User: The target is the 8-oxo-dGTP pyrophosphatase MutT, a NUDIX family enzyme from Actinomycetes.

Target sequence: MASSSPSSSPSSSPVSSPSLPPRVRVAAYVIRRHPSPALLVFDQPAFPEAGTQVPAGGVAPGEDPERAVLREVAEETGLTGARVVRRIAVDGRPHPETGQPRLTTYLLLEAPPEGPEEWEHRVDGDGGDAGMRFVCRFVPLPLAHPLADAQDAHLRRVDQGRAAQREAAGRGRPDEARPLS

Starting minibinder: QEEELSKSEQEELEELYREEFLKLFKKKLKRLIKKLKKELKKASSKESKKEAIKSFKREFYRMIGFALREFN

Co-folded model of the target and the binder:
């Protein structure tokens, strides 16, 4: 398997002319914790070359990023009932194929504990991918393989938040820190 | 600003992003077609020509898969 997107474009291109500001997007780290942490990803059977990805899409001007990310998860995977936990990072990577400037906010979501491990979904809505088949699945964390478009770049911040929560919980007991070191 | 754009202004901005994306997409597609033409001229066998076309399709479908998701 090829490594994650080999973007050759630098993320900090100068913007001194009257070009459009970066396109504002969201991406979702949807985690299901039962029985153990797993990340929602999908593949496109018609376009396997696009690689494994997380739900993502544009934020309409004035649209709240939390609302946008829930909408994208539902449209692209059919998963409803997820809850936004917090924002993880803002990523300035340009579009991997065209170089169009983007700012992507990654948000952490918690999935409902019930539901299938893998399913097919036809993308809803009226966007360009409407009617496409996505193969969605929850994959164990940590990931065995990188995601396209460097979408795995901020997963460590999910782990850091979780490790901090585990250490805080462990402080209520006389034991040492819980993470294996 | 703290003020939000009107709905019609939001739609206009989205169209501008779409137009710029398509311009950049067309530019990359032209580069891929040029690369394919060069590889077909270099190809000395039926197998080489098939591989060049297969490589072009792979890159093109990757572009399509990303492009369709960007403006969903």
């Amino acid at each position: 398997m090829a490594s994650s997107s080999p973007s050759s474009s630098p993320s900090s291109s100068p913007v001194s002319s009257p070009s459009l500001p970066p396109r504002v997007r969201v991406a979702a780290y949807v985690i299901r914790r039962h029985p153990s942490p797993a990340l929602l990803v999908f593949d496109q059977p018609a376009f396997p070359e696009a690689g494994t990805q997380v739900p993502a899409g544009g934020v309409a001007p004035g649209e709240d990023p939390e609302r946008a990310v829930l909408r994208e998860v539902a449209e692209e995977t059919g998963l409803t009932g997820a809850r936004v936990v917090r924002r993880i990072a803002v990523d300035g990577r340009p579009h991997p194929e065209t170089g169009q400037p983007r700012l992507t906010t990654y948000l952490l979501l918690e999935a409902p504990p019930e539901g299938p491990e893998e399913w097919e979904h036809r993308v809803d809505g009226d966007g360009g991918d409407a009617g496409m088949r996505f193969v969605c699945r929850f994959v164990p964390l940590p990931l065995a393989h990188p995601l396209a478009d460097a979408q795995d770049a901020h997963l460590r911040r999910v782990d850091q938040g979780r490790a901090a929560q585990r250490e805080a919980a462990g402080r209520g007991r006389p034991d040492e820190a819980r993470p294996l070191s | 600003q703290e003020e939000e754009l009107s709905k019609s202004e939001q739609e206009e901005l989205e169209e501008l992003y779409r137009e710029e994306f398509l311009k950049l997409f067309k530019k990359k597609l032209k580069r891929l077609i040029k690369k394919l033409k060069k590889e077909l001229k270099k190809a000395s066998s039926k197998e080489s020509k098939k591989e060049a076309i297969k490589s072009f399709k792979r890159e093109f479908y990757r572009m399509i898969g990303f492009a369709l998701r960007e403006f969903n």

Advisor: All the structures and effects on binding discussed here come from computation, not experiment.

User: Does R62F/L68P make the starting design a better binder?

Advisor: No, it is predicted to be a far worse one. Both positions lie in the binder's second helix, where R62 forms a salt bridge with target E97 and L68 rests against target F47 and M132. The variant has no reliable pose. Phenylalanine cannot keep the charge pair and proline tends to break helices, so either could be responsible. The starting design remains the incumbent.

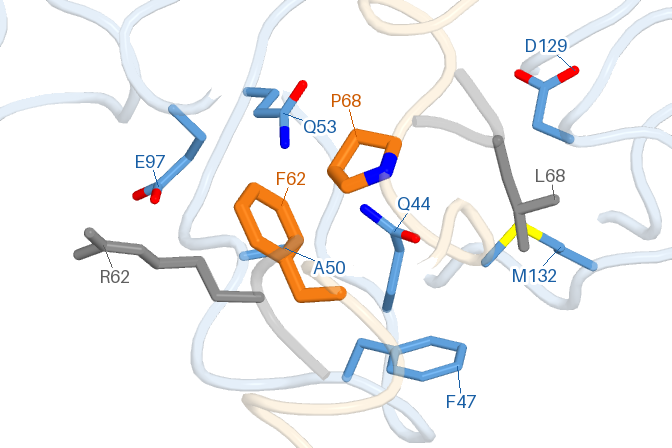
R62F/L68P near target F47, E97 and M132, with old side chains gray, new ones orange and target residues blue. Here and below, any dashes link polar atoms that lie close in one sampled model; the discussion ignores those that don't recur across predictions.

User: Where does L68P/N72D stand relative to the incumbent?

Advisor: Far behind in predicted binding, again without a trustworthy pose. N72, at the binder's tip, only grazes an acidic patch including target E76 and D129, which might repel aspartate. The shared L68P makes helix disruption a suspect in both results, though it is not tested alone.

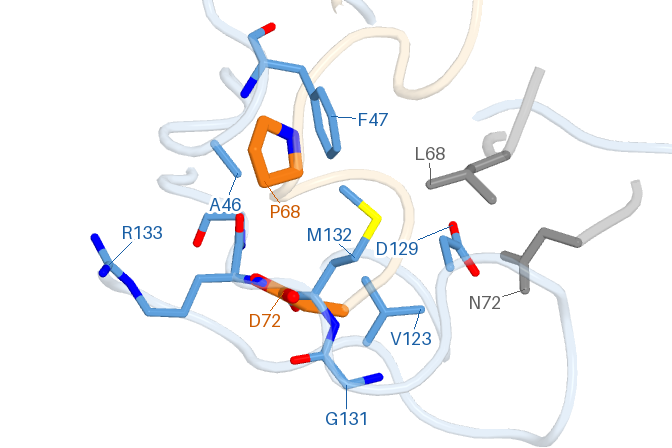
L68P/N72D laid onto the earlier design's pose, near target F47, D129 and M132.

User: Should L13F/F66N go into affinity maturation?

Advisor: Yes, it is predicted to boost binding, and it becomes the incumbent. In the first helix, L13 hardly reaches the target, whereas F13 lies against target L20 and P21. In the second, F66 sits against a largely polar patch including target H95, E97 and D149. N66 gives up most of that packing but hydrogen-bonds to target Q53 and E97 and, through its backbone, to H95. An amide plausibly suits those surroundings, although either change could supply the gain.

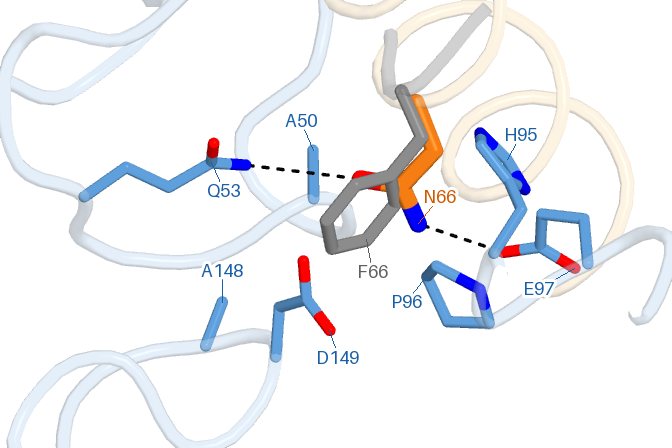
F66N among target Q53, H95 and E97.

User: If we make Y17V/E20L, do we lose affinity?

Advisor: Yes, predicted affinity falls sharply, and the model cannot place the binder with confidence. Y17, in the first helix, leans on target L20 and R23, and its backbone bonds to target Q100. Binder E20 only brushes Q100. Valine is short and a poor helix former, so I suspect position 17, but the changes are not separated.

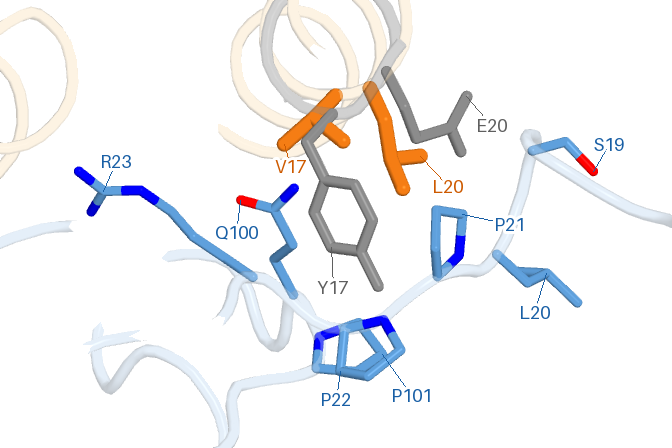
Y17V/E20L near target L20, R23 and Q100.

User: Is K7M/G65L worse at binding than the incumbent?

Advisor: Yes, far worse in the prediction, with no dependable pose. K7, near the start of the binder, touches target P61. G65, in the second helix, faces target Q44, F47 and A50 with little contact. Leucine may be too large for that space, though K7M could contribute too.

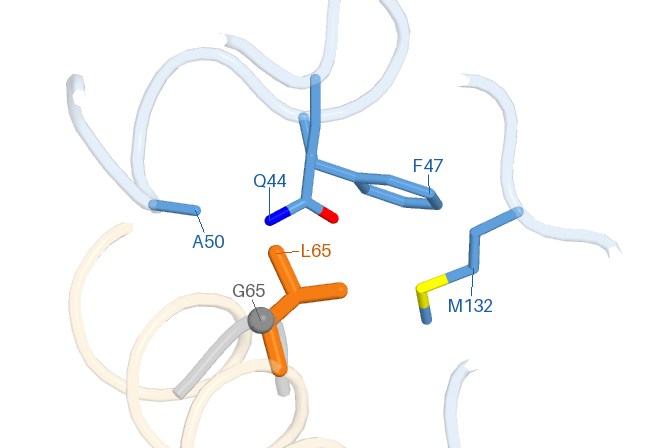
G65L facing target Q44, F47 and A50.

User: Does Q10W/E14H/Y17F strengthen or weaken the complex?

Advisor: It weakens the modelled complex. All three lie in the first helix. W10 touches target P61 just as Q10 does, gaining no new partner for its bulk. H14 loses the salt bridge from E14 to target R23. F17 stays against R23 but loses the tyrosine's contact with target L20 and the backbone bond to Q100. These losses probably add up, in unknown proportions.

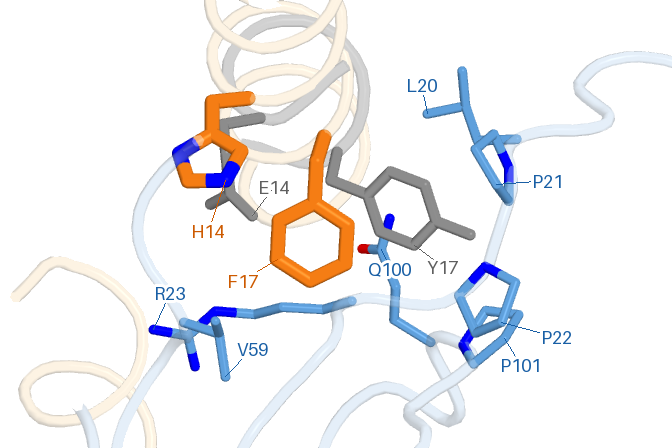
E14H and Y17F near target L20, R23 and Q100.

User: Does E20P/F21M/F71M make a better binder?

Advisor: No, a much worse one is predicted, and its placement is uncertain. Binder F21 nestles against target H95, T98 and Q100, while binder E20 and F71 make only glancing contacts. Proline could kink the first helix just as methionine removes the neighboring ring, so both are plausible causes.

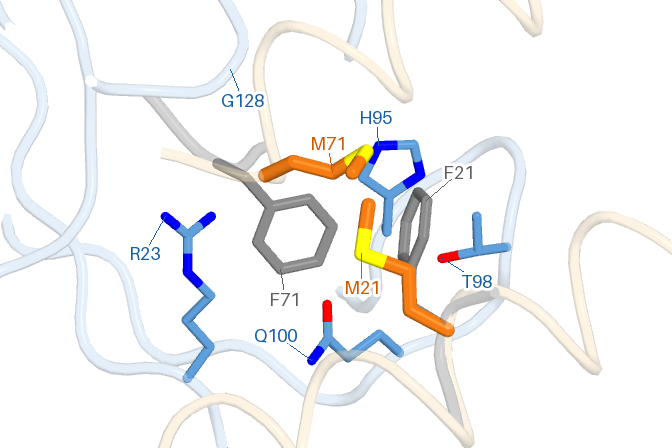
F21M and F71M with target R23, H95, T98 and Q100.

User: Where does F21N/R69K stand against the incumbent?

Advisor: Behind it in predicted binding. N21 gains a hydrogen bond to target T98 but loses the ring's contact with H95. Near the end of the second helix, R69 forms a salt bridge with target E76 and hydrogen-bonds to target Q53 and the backbones of V54 and A56. K69 keeps E76 and A56 but drops Q53 and V54. Arginine's broad, branched tip can probably serve more partners than lysine's single amine, though F21N may share the blame.

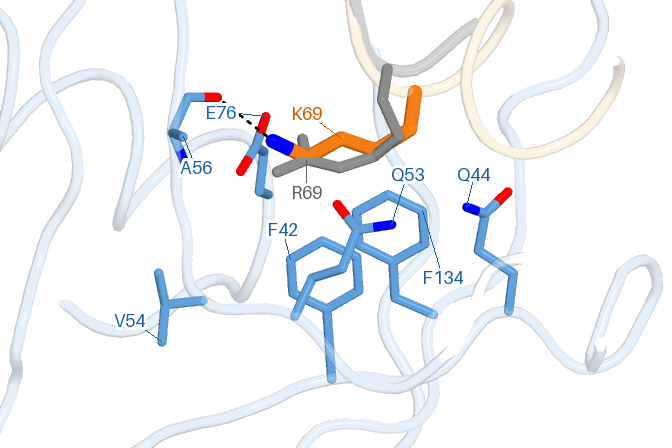
R69K among target Q53, V54, A56 and E76.

User: Should F21R/N66Q/E70Q go into affinity maturation?

Advisor: No, it is expected to undermine binding severely, and no convincing pose emerges. The binder loses the F21 ring, lengthens the amide that bonds to target Q53 and E97, and neutralizes E70, which pairs with target R23. Any of these could matter.

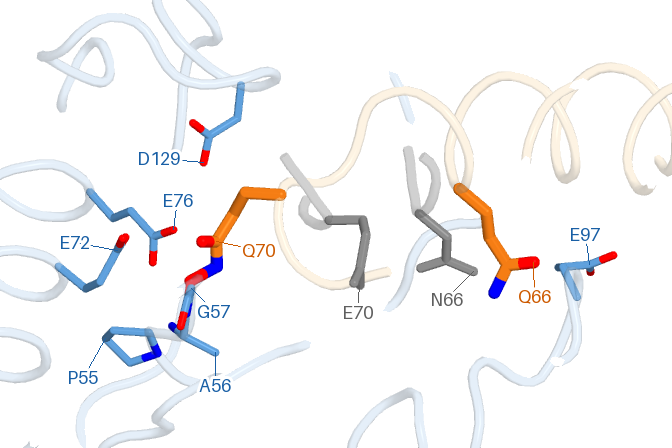
N66Q and E70Q with target A56, E76, E97 and D129.

User: Would L68V/E70D/N72I cost us affinity?

Advisor: No, predicted affinity is about the same, so the incumbent stays. V68 keeps target M132 but loses F47. D70 trades the salt bridge to target R23 for one to R102 and hydrogen-bonds to H95. I72 gives up the bonds that N72 makes to target E76 and D129 in the incumbent. With several target arginines nearby, it appears that either acid at binder position 70 can find a partner.

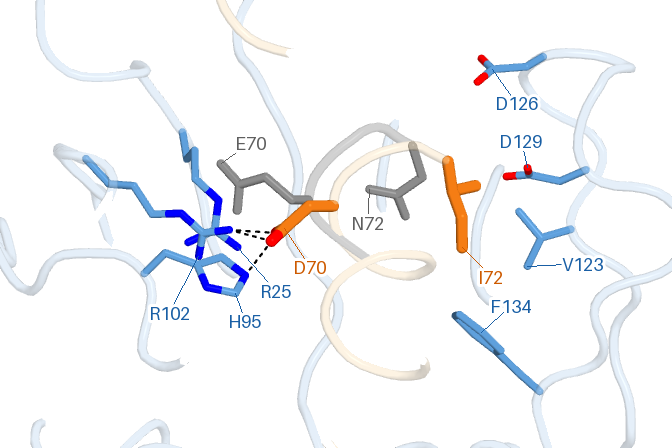
E70D and N72I near target H95, R102 and D129.

User: Is F13L/E20S worse at binding than the incumbent?

Advisor: No, they are predicted to be comparable, and the incumbent is kept. Restoring L13 removes the packing against target L20 and P21, while S20 is as peripheral as the glutamate it replaces. This suggests that F66N matters more than L13F in the earlier gain, although E20S keeps the comparison from being clean.

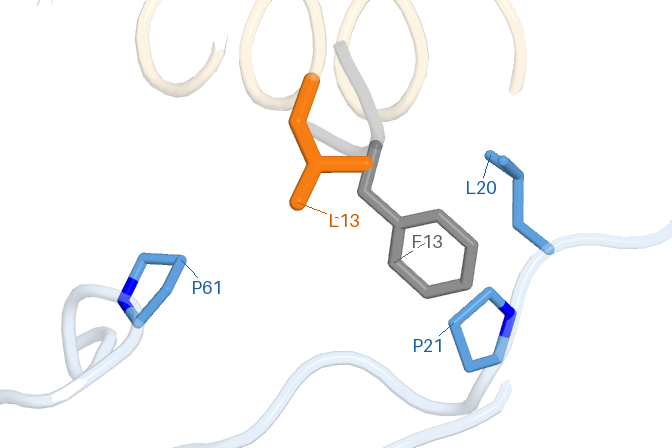
F13L near target L20, P21 and P61.

User: Does Y17Q/M63A strengthen or weaken the complex?

Advisor: It strengthens the modelled complex and becomes the incumbent. Q17 loses the tyrosine's packing on target L20 but keeps the R23 and Q100 contacts and hydrogen-bonds to the backbone of target P21 and P22. A long polar side chain may suit that exposed loop backbone, which the side chains of valine and phenylalanine cannot bond to. In the second helix, A63 still touches target E97, as methionine does, and could share the credit. Binder E14 loses its salt bridge to target R23, so that pair seems dispensable.

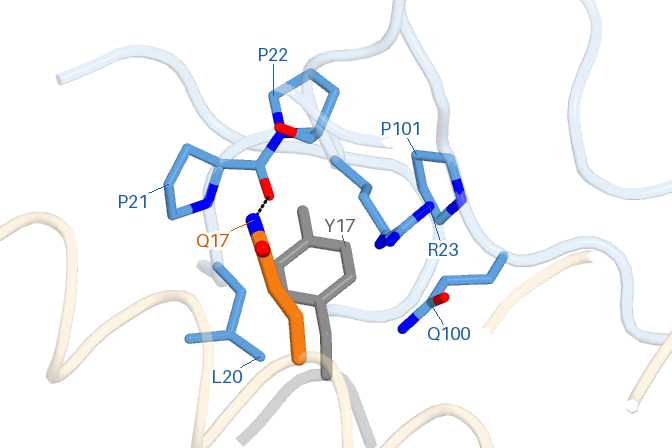
Y17Q beside target P21, P22, R23 and Q100.

User: Does A52I/Y61R/G65A make a better binder?

Advisor: Yes, by prediction, and it takes over as the incumbent. All three are in the second helix. Y61 simply rests on target F47, whereas R61 keeps that contact, forms a salt bridge with target E49 and bonds to the backbone of A46. A65 now reaches F47 with a methyl group, which may fit where leucine is too bulky and may also steady the helix. Position 52 has no lasting target contact with either side chain. The new contacts point to positions 61 and 65, but no change is isolated.

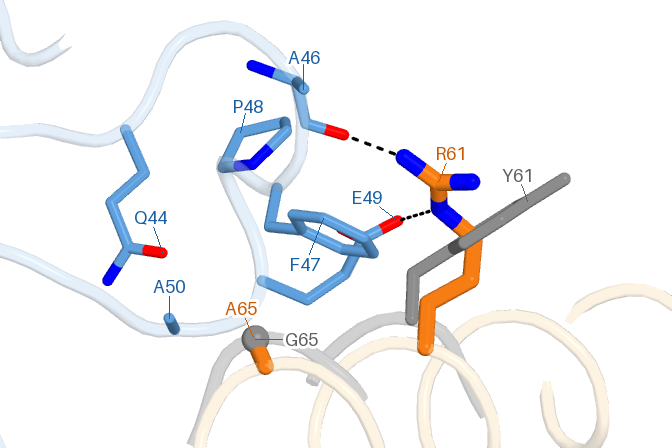
Y61R and G65A beside target A46, F47 and E49.

User: Where does K7I/N66H/N72D stand relative to the incumbent?

Advisor: Level with it in predicted binding, so it is not carried forward. I7 touches target G62, where K7 touches P61. H66 preserves the hydrogen bond to target E97 and swaps the bond to H95 for one to the backbone of A50. D72 loses contact with target G127 and sits near the like-charged target E72, with no evident net cost. That tolerance further implicates L68P in the earlier L68P/N72D result.

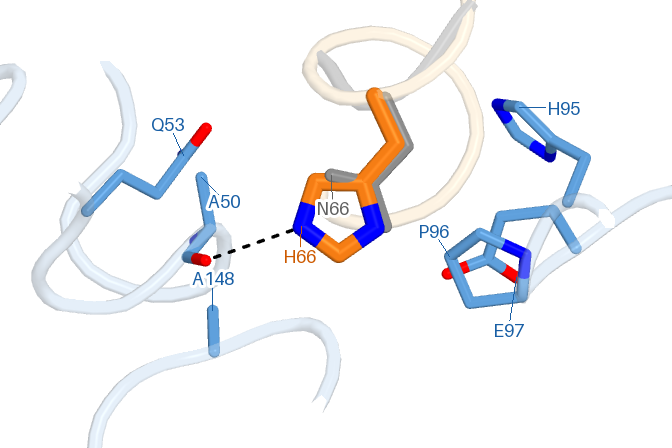
N66H among target A50, H95 and E97.

User: Should L16E/R58S go into affinity maturation?

Advisor: No, it is predicted to undermine binding. In the first helix, E16 still touches target L20, but sets a charge against a hydrophobic side chain that leucine probably suits better. In the second, R58 lies against target E49, which S58 scarcely reaches, and losing a positive charge near that acid may also hurt. The incumbent stays.

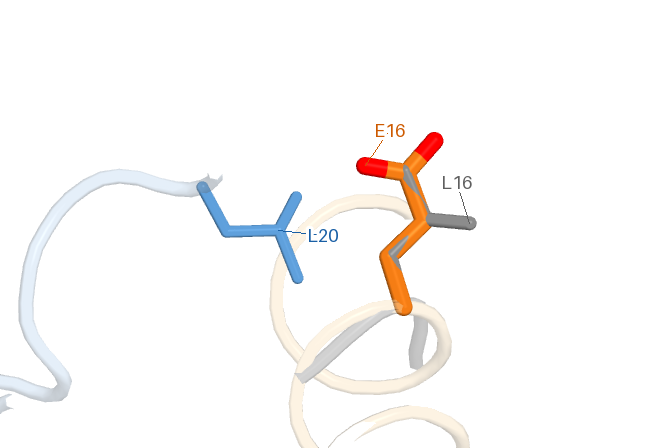
L16E beside target L20.

User: Which design is best overall, and what does this target want from a binder?

Advisor: The best carries L13F/Y17Q/A52I/Y61R/M63A/G65A/F66N. It has a confidently modelled interface and is predicted to bind far better than the start.

Final sequence: QEEELSKSEQEEFEELQREEFLKLFKKKLKRLIKKLKKELKKASSKESKKEIIKSFKREFRRAIANALREFN

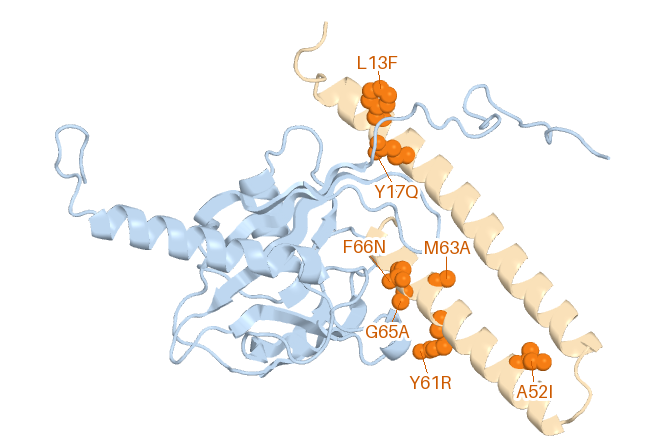
The whole final complex, with the target pale blue, the binder pale orange and side chains that differ from the start as orange spheres.

Since the changes come in groups, each preference is an inference. Along the binder's first helix, the predictions favor hydrophobic L16 against target L20, polar Q17 beside the backbone of target P21 and P22, and aromatic F21 against target H95, T98 and Q100.

Along the second helix, they favor arginines at binder positions 58, 61 and 62, facing target E49 and E97, and a small alanine at 65 against target F47. Position 66 suits a compact hydrogen-bonding residue, asparagine or histidine, beside target E97. Binder R69 holds a polar network around target Q53, V54, A56 and E76, and an acid at position 70 meets target R23, R25 or R102. Binder positions 13 and 72 look more forgiving.

The predictions argue against proline within either helix, bulk at position 65, valine at 17, removing the ring at 21, and giving up the arginine at 69 or the negative charge at 70.